# Shaping a nanobody against a DUF4286 domain protein

The surface this binder covers combines a helix face, an adjoining loop and exposed β-strands, with hydrophobic side chains lying among charged ones. It belongs to a DUF4286 domain-containing protein from Bacteroidota, and the binder is a 125-residue nanobody. Every structure and binding outcome below is computed, not measured.

Target: MNKPGTNEANSSRDEEVAIIYNLTVKVDPFIADRWLQWLLEEHAPEIVKTGCFTDFKVVRLLEVDDSEGPTFAIQYHAASKADYNRYNEIYAADMRKKSFDKWGDRFLAFRSVMQVVK

Starting nanobody: QVQLVESGGGSVQAGGSLRLSCAASGTLSNIDAMGWFRQAPGKEREGVAALNVINGKTYYADSVKGRFTVSLDNAKNTVYLQMNSLKPEDTALYYCAASDPEFGGRLIPELYNYWGQGTQVTVSA

Predicted complex (target, then binder):
């Protein structure tokens, strides 16, 4: 038998590695409370409902310049790079449109696509 | 993965008009904004006009409002800058730029990841 115990039989292939899709978002202080409520109650749950992510976590950044508003990181957890790629190709533009339509330029976002290492 | 090629620059007398074009190619599905920036000799690069390609919202520097218009032709993946009532102060190298996802069209050059090589606009008195 030529397959027992091979690395190929393990679920360690690159496309099987868990991914965090991270958005770091600085939010205009006038809208920050409403933006966060919308994010937690509507937007992030809708993104998870695409089936591309298993959950999300939201944190606020400390020890940064927040003179122009608070900064949050929203981390969507995908089970694989393939799941993230599916989100990016099928759903991402529509979800960005919802954010831009609702809040205009009162937030500034940067994405990071990160591989879980531990 | 995105290439931007500007054209339409040239020399014109004050009061004249020019139209710049920026043809985009490559992987365009993740571009949320396109815009025009300019740099005159000895000055910092500054934002001129930008367009959120997702919702169509436009942004203009105060110095060009009412004179310049940015627009998008989705069929040709081309952004235009119509420049009317040109002044000598508009003389600069004009760059087309495009953003990564999640950025929605600010006039801040540091937020754009893809840049053309520029096209010269010269306005003589």
């Amino acid at each position: 038998m030529n397959k027992p115990g091979t690395n190929e039989a393990n679920s360690s292939r690159d496309e099987e590695v868990a991914i965090i899709y991270n958005l770091t978002v600085k939010v205009d202080p006038f809208i920050a409370d409403r933006w966060l409520q919308w994010l937690l109650e509507e937007h992030a749950p809708e993104i998870v409902k695409t089936g591309c992510f298993t959950d999300f976590k939201v944190v606020r950044l400390l020890e940064v310049d927040d003179s122009e508003g608070p900064t949050f990181a929203i981390q969507y957890h995908a089970a694989s790079k393939a799941d993230y790629n599916r989100y990016n190709e099928i759903y991402a533009a529509d979800m960005r449109k919802k954010s831009f339509d609702k809040w205009g330029d009162r937030f500034l976002a940067f994405r990071s696509v990160m591989q879980v290492v531990k | 993965q995105v290439q931007l090629v500007e054209s339409g620059g040239g020399s014109v007398q004050a009061g004249g008009s020019l139209r710049l074009s920026c043809a985009a190619s490559g992987t365009l599905s993740n571009i949320d904004a396109m815009g025009w920036f300019r740099q005159a000799p000895g000055k910092e690069r500054e934002g001129v006009a930008a367009l959120n390609v997702i919702n169509g919202k436009t942004y203009y520097a105060d110095s060009v409002k009412g004179r310049f218009t940015v627009s998008l032709d989705n069929a040709k993946n081309t952004v235009y800058l119509q420049m009317n009532s040109l002044k000598p102060e508009d003389t600069a190298l004009y760059y087309c730029a495009a953003s990564d996802p999640e950025f929605g069209g600010r006039l801040i050059p540091e937020l754009y990841n893809y840049w053309g090589q520029g096209t010269q606009v010269t306005v003589s008195a």

Numbering runs sequentially along each chain rather than following an antibody scheme. All edits are in the binder, and each mutant is compared with its parent, the best design so far.

## 1. Glu102Met

In CDR3, Glu102 hydrogen-bonds to target Tyr21 and lies against Leu23, Arg96 and Ala109. The predicted effect of methionine is an improvement, and this mutant becomes the parent.

Met102 gives up Tyr21 and Leu23 but reaches target Phe100, Phe107 and Arg111, and forms a backbone hydrogen bond with Ala109. Binder Pro101 shifts from the two arginines to target Phe110. A flexible, uncharged chain probably suits this largely hydrophobic site better than a carboxylate.

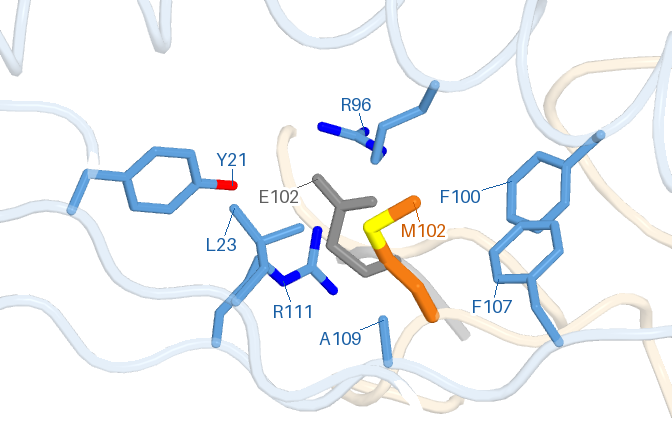
Glu102Met, with the old side chain gray, the new one orange and target residues, including Tyr21, Phe100 and Phe107, blue. In every panel, a dashed line is a polar contact in that particular model; the text follows the consensus of the predictions, so the two can differ.

## 2. Met102Leu

Met102 spans target Arg96, Phe100, Phe107, Ala109 and Arg111. With leucine, the binder is predicted to hold the target less firmly, so methionine stays.

Leu102 keeps the backbone bond and touches target Leu23, but loses both phenylalanines and Arg111. Its shorter, branched chain apparently lacks the reach.

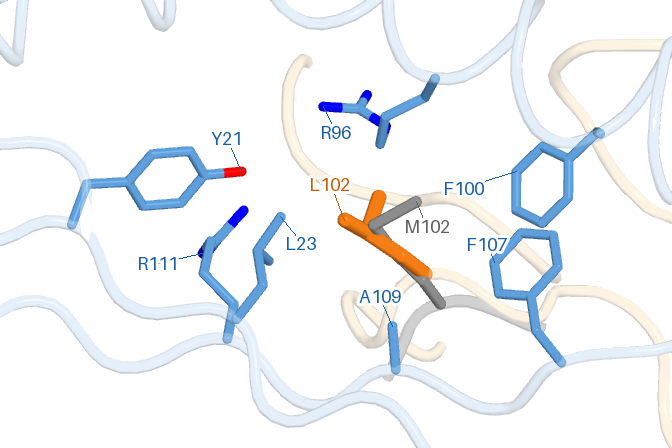
Met102Leu near target Leu23, Phe100 and Phe107.

## 3. Asp32Asn

Asp32, in CDR1, rests on target Phe100 and forms salt bridges with Arg96 and Arg111. When asparagine replaces it, predicted affinity rises, and the edit is carried forward.

Asn32 hydrogen-bonds to target Arg96, which binder Ile54 now touches too. The contacts do not fully explain the gain, though a neutral amide may cost less to strip of water.

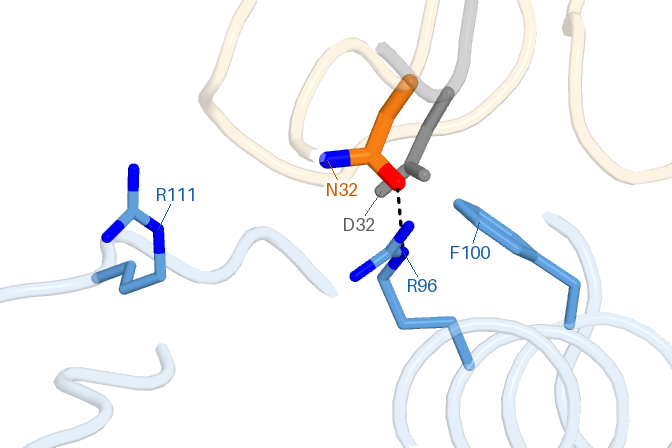
Asp32Asn beside target Arg96, Phe100 and Arg111.

## 4. Asn30Asp

Consider aspartate at Asn30, a CDR1 residue that hydrogen-bonds to target Asn88 and leans on Arg111. It sharply worsens predicted binding and is dropped.

No reliable complex emerges. Aspartate cannot donate a side-chain hydrogen bond, and its charge may be unwelcome despite the nearby arginine.

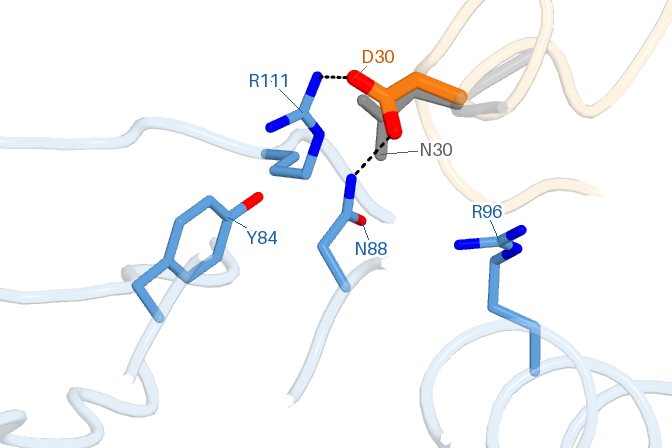
Asn30Asp near target Asn88 and Arg111.

## 5. Leu111Tyr

Leu111, in CDR3, touches target Leu108. The tyrosine mutant is classed as about neutral for predicted affinity, and the parent stands.

Tyr111 meets the same leucine, suggesting that either side chain serves. Elsewhere, binder Asn52 gains contact with target Phe100, while binder Asn30 loses its hydrogen bond.

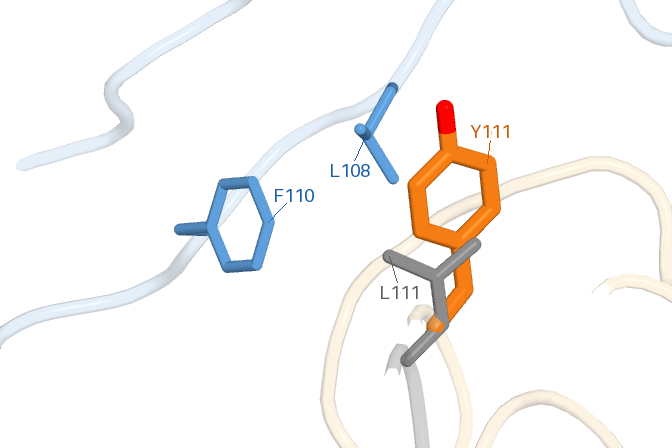
Leu111Tyr beside target Leu108 and Phe110.

## 6. Asn32Tyr/Pro101Arg/Met102Ile

Asn32 bonds to target Arg96, Pro101 touches target Phe110, and Met102 fills the site by target Phe100 and Phe107. The combined effect is a large reduction in predicted binding, and nothing is kept.

The binder's placement becomes uncertain. Added bulk, charge or branching could each be responsible.

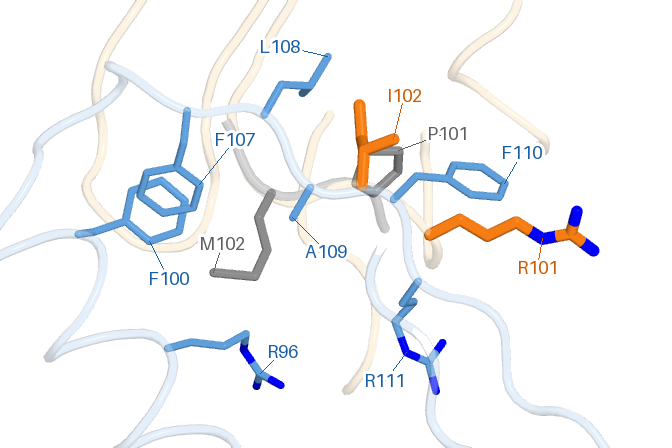
Pro101Arg and Met102Ile near target Phe100, Phe107 and Phe110.

## 7. Pro101Ala/Met102Glu/Gly104Ser

Pro101 and Met102 cover the target's hydrophobic patch, while binder Gly104 only grazes target Phe100 and Asp105. With these edits, the modelled hold is far weaker, so the parent remains.

There is no dependable complex to inspect. Restoring glutamate reverses an earlier gain, but replacing proline and glycine could also reshape CDR3.

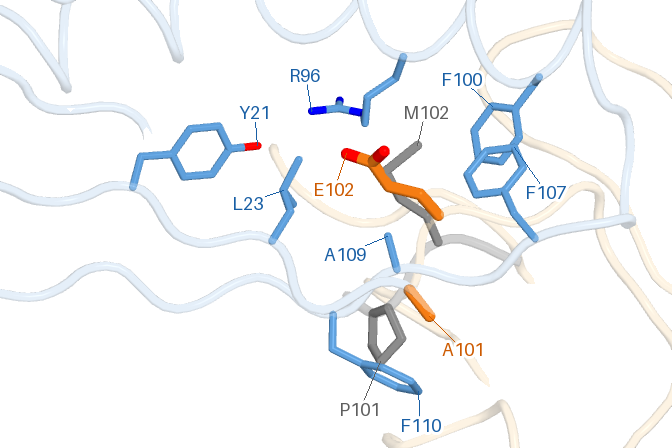
Pro101Ala and Met102Glu near target Tyr21, Phe100 and Phe110.

## 8. Asn52Asp

Asn52, in CDR2, just brushes target Phe100. When aspartate goes in, predicted affinity falls steeply, and asparagine is retained.

The mutant finds no convincing binding position. So light a contact explains little, although burying a charge beside an aromatic ring may be costly.

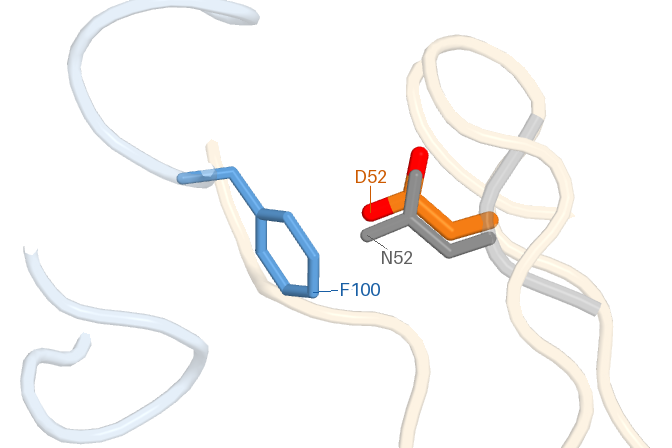
Asn52Asp beside target Phe100.

## 9. Asn30Gln/Asn32Tyr/Phe103Trp

Now enlarge Asn30 and Asn32, which bond to target Asn88 and Arg96 respectively, and Phe103, which lies on target Leu108. Predicted binding worsens greatly, and the set is discarded.

No clear binding mode survives, possibly through crowding. Asn32Tyr appears in mutant 6 as well, but is never tested alone.

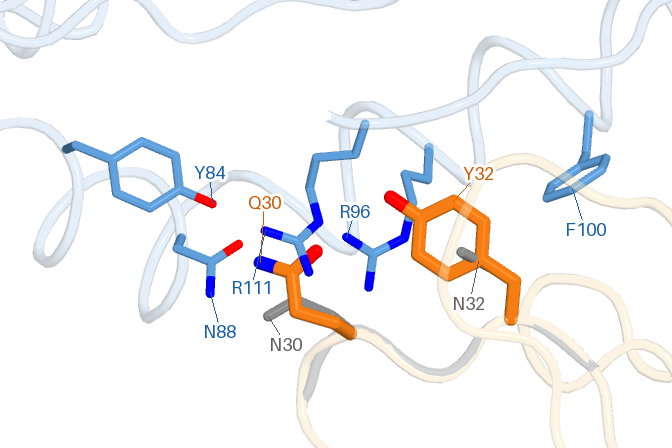
Asn30Gln and Asn32Tyr, laid onto the parent's pose, near target Asn88, Arg96 and Arg111.

## 10. Asn30Thr

Asn30 links target Asn88 and Arg111. The threonine mutant is classed as reducing predicted affinity and is set aside.

Thr30 still touches Arg111 but makes no bond to Asn88. Together with the aspartate result, this suggests a preference for asparagine's amide, although mutant 5 loses the same bond at no evident cost.

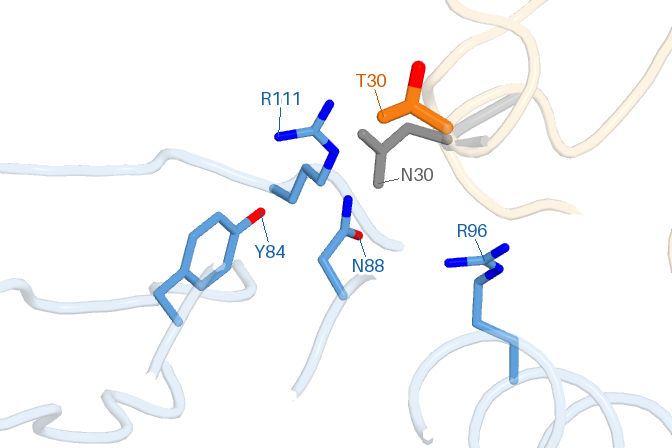
Asn30Thr near target Asn88 and Arg111.

## 11. Met102Trp

Met102 contacts target Arg96, Phe100, Phe107 and Ala109. The predicted effect of tryptophan is a large reduction in binding, so methionine again stays.

Trp102 keeps the phenylalanines and the backbone bond, but no longer packs against Arg96 or Ala109. Binder Ile54 and Leu111 lose contacts too, as though the rigid ring props the interface open.

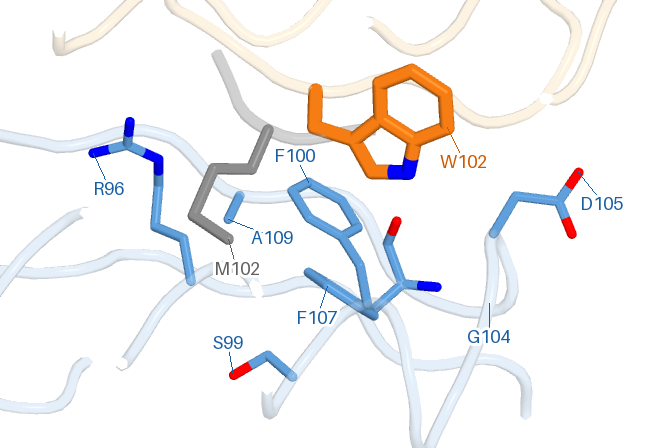
Met102Trp among target Arg96, Phe100, Phe107 and Ala109.

## 12. Asp100Glu

Asp100, in CDR3, forms a salt bridge with target Arg111. With glutamate, the binder is expected to hold far less firmly, and the edit is dropped.

The complex can no longer be modelled with confidence. Since the charge is unchanged, the extra length may disturb the pairing or the loop's shape.

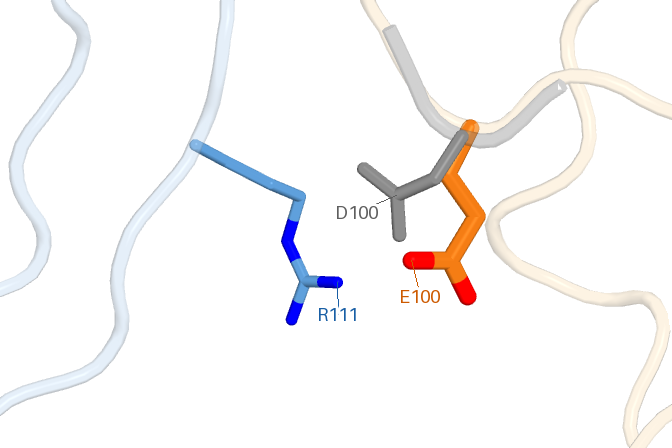
Asp100Glu beside target Arg111.

## 13. Ser29Thr/Pro101Leu/Leu111Tyr

Ser29, in CDR1, has a backbone hydrogen bond with target Arg96, while Pro101 and Leu111 touch target Phe110 and Leu108 respectively. When all three change, predicted affinity rises greatly, giving a new parent.

Thr29 and Tyr111 keep the old contacts, and Leu101 spans both Leu108 and Phe110. Binder Asn32 and Asn52 settle against target Phe100, and binder Asn55 against target Lys97. The binder's Asn30 hydrogen bond, Asp100 salt bridge and Met102 contact with target Phe107 disappear. Broader hydrophobic coverage is a plausible cause. Leu111Tyr was about neutral alone, but no single edit can be credited.

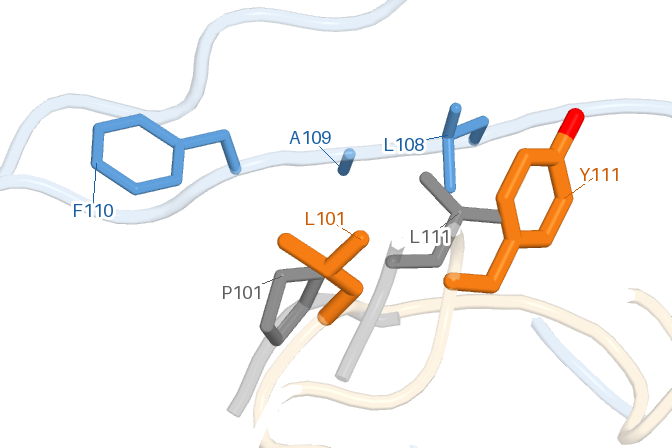
Pro101Leu and Leu111Tyr beside target Leu108, Ala109 and Phe110.

## 14. Ile54Phe/Asp100Arg/Leu101Phe

Consider these edits at Ile54, which lies along target Arg96, Lys97 and Phe100; Asp100, now without a lasting partner; and Leu101, over target Leu108 and Phe110. They severely worsen predicted binding and are not kept.

No trustworthy structure results. The rings may be too bulky, or the new arginine may repel target Arg111.

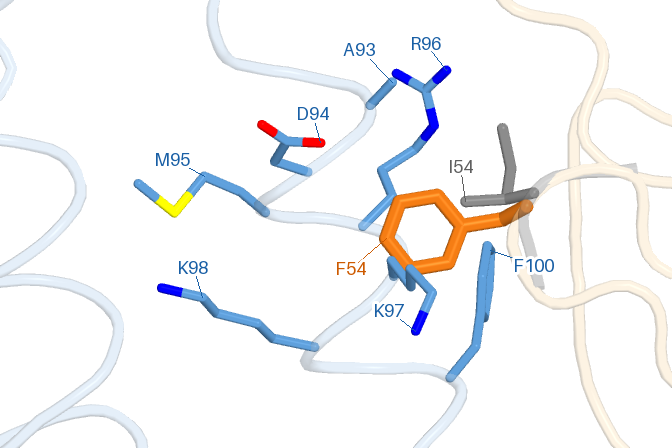
Ile54Phe, laid onto the parent's pose, near target Arg96, Lys97 and Phe100.

## 15. Phe103Gln

Phe103 rests on target Leu108. The glutamine mutant is classed as strongly reducing predicted affinity, so phenylalanine remains.

Gln103 still touches Leu108, but a polar amide probably covers it poorly. Binder Met102 regains target Phe107 and binder Arg106 bonds to the backbone of target Asp105, yet CDR2 loses contacts with target Lys97, Phe100 and Asp101.

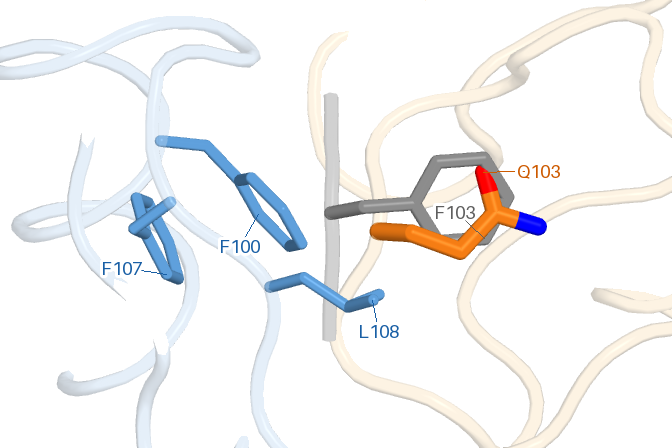
Phe103Gln near target Phe100, Phe107 and Leu108.

## What the target wants

The best design is mutant 13, carrying Ser29Thr/Asp32Asn/Pro101Leu/Glu102Met/Leu111Tyr. It is predicted to bind far better than the starting nanobody, with a confidently modelled interface.

Final nanobody: QVQLVESGGGSVQAGGSLRLSCAASGTLTNINAMGWFRQAPGKEREGVAALNVINGKTYYADSVKGRFTVSLDNAKNTVYLQMNSLKPEDTALYYCAASDLMFGGRLIPEYYNYWGQGTQVTVSA

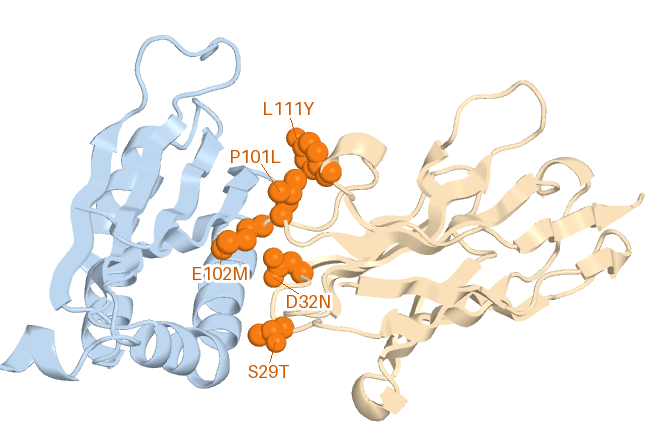
The final complex, with the target pale blue, the binder pale orange and side chains that differ from the start as orange spheres.

The predictions favor a hydrophobic CDR3. Binder position 102 does best with slender, flexible methionine, which fits among target Leu23, Arg96, Phe100 and Ala109. Phenylalanine at 103 covers target Leu108, joined by leucine at 101, which also reaches target Phe110, and by tyrosine or leucine at 111.

Around this core, the models favor neutral asparagines at binder positions 30, 32 and 52. In the final complex, binder Ile54 and Asn55 lie along the target helix, while binder Tyr59 and Arg106 meet target Asp105.

The predictions argue against aspartate at binder positions 30, 32 and 52 despite the target's arginines, and against threonine at 30, glutamate at 100, glutamate, leucine or tryptophan at 102, and glutamine at 103.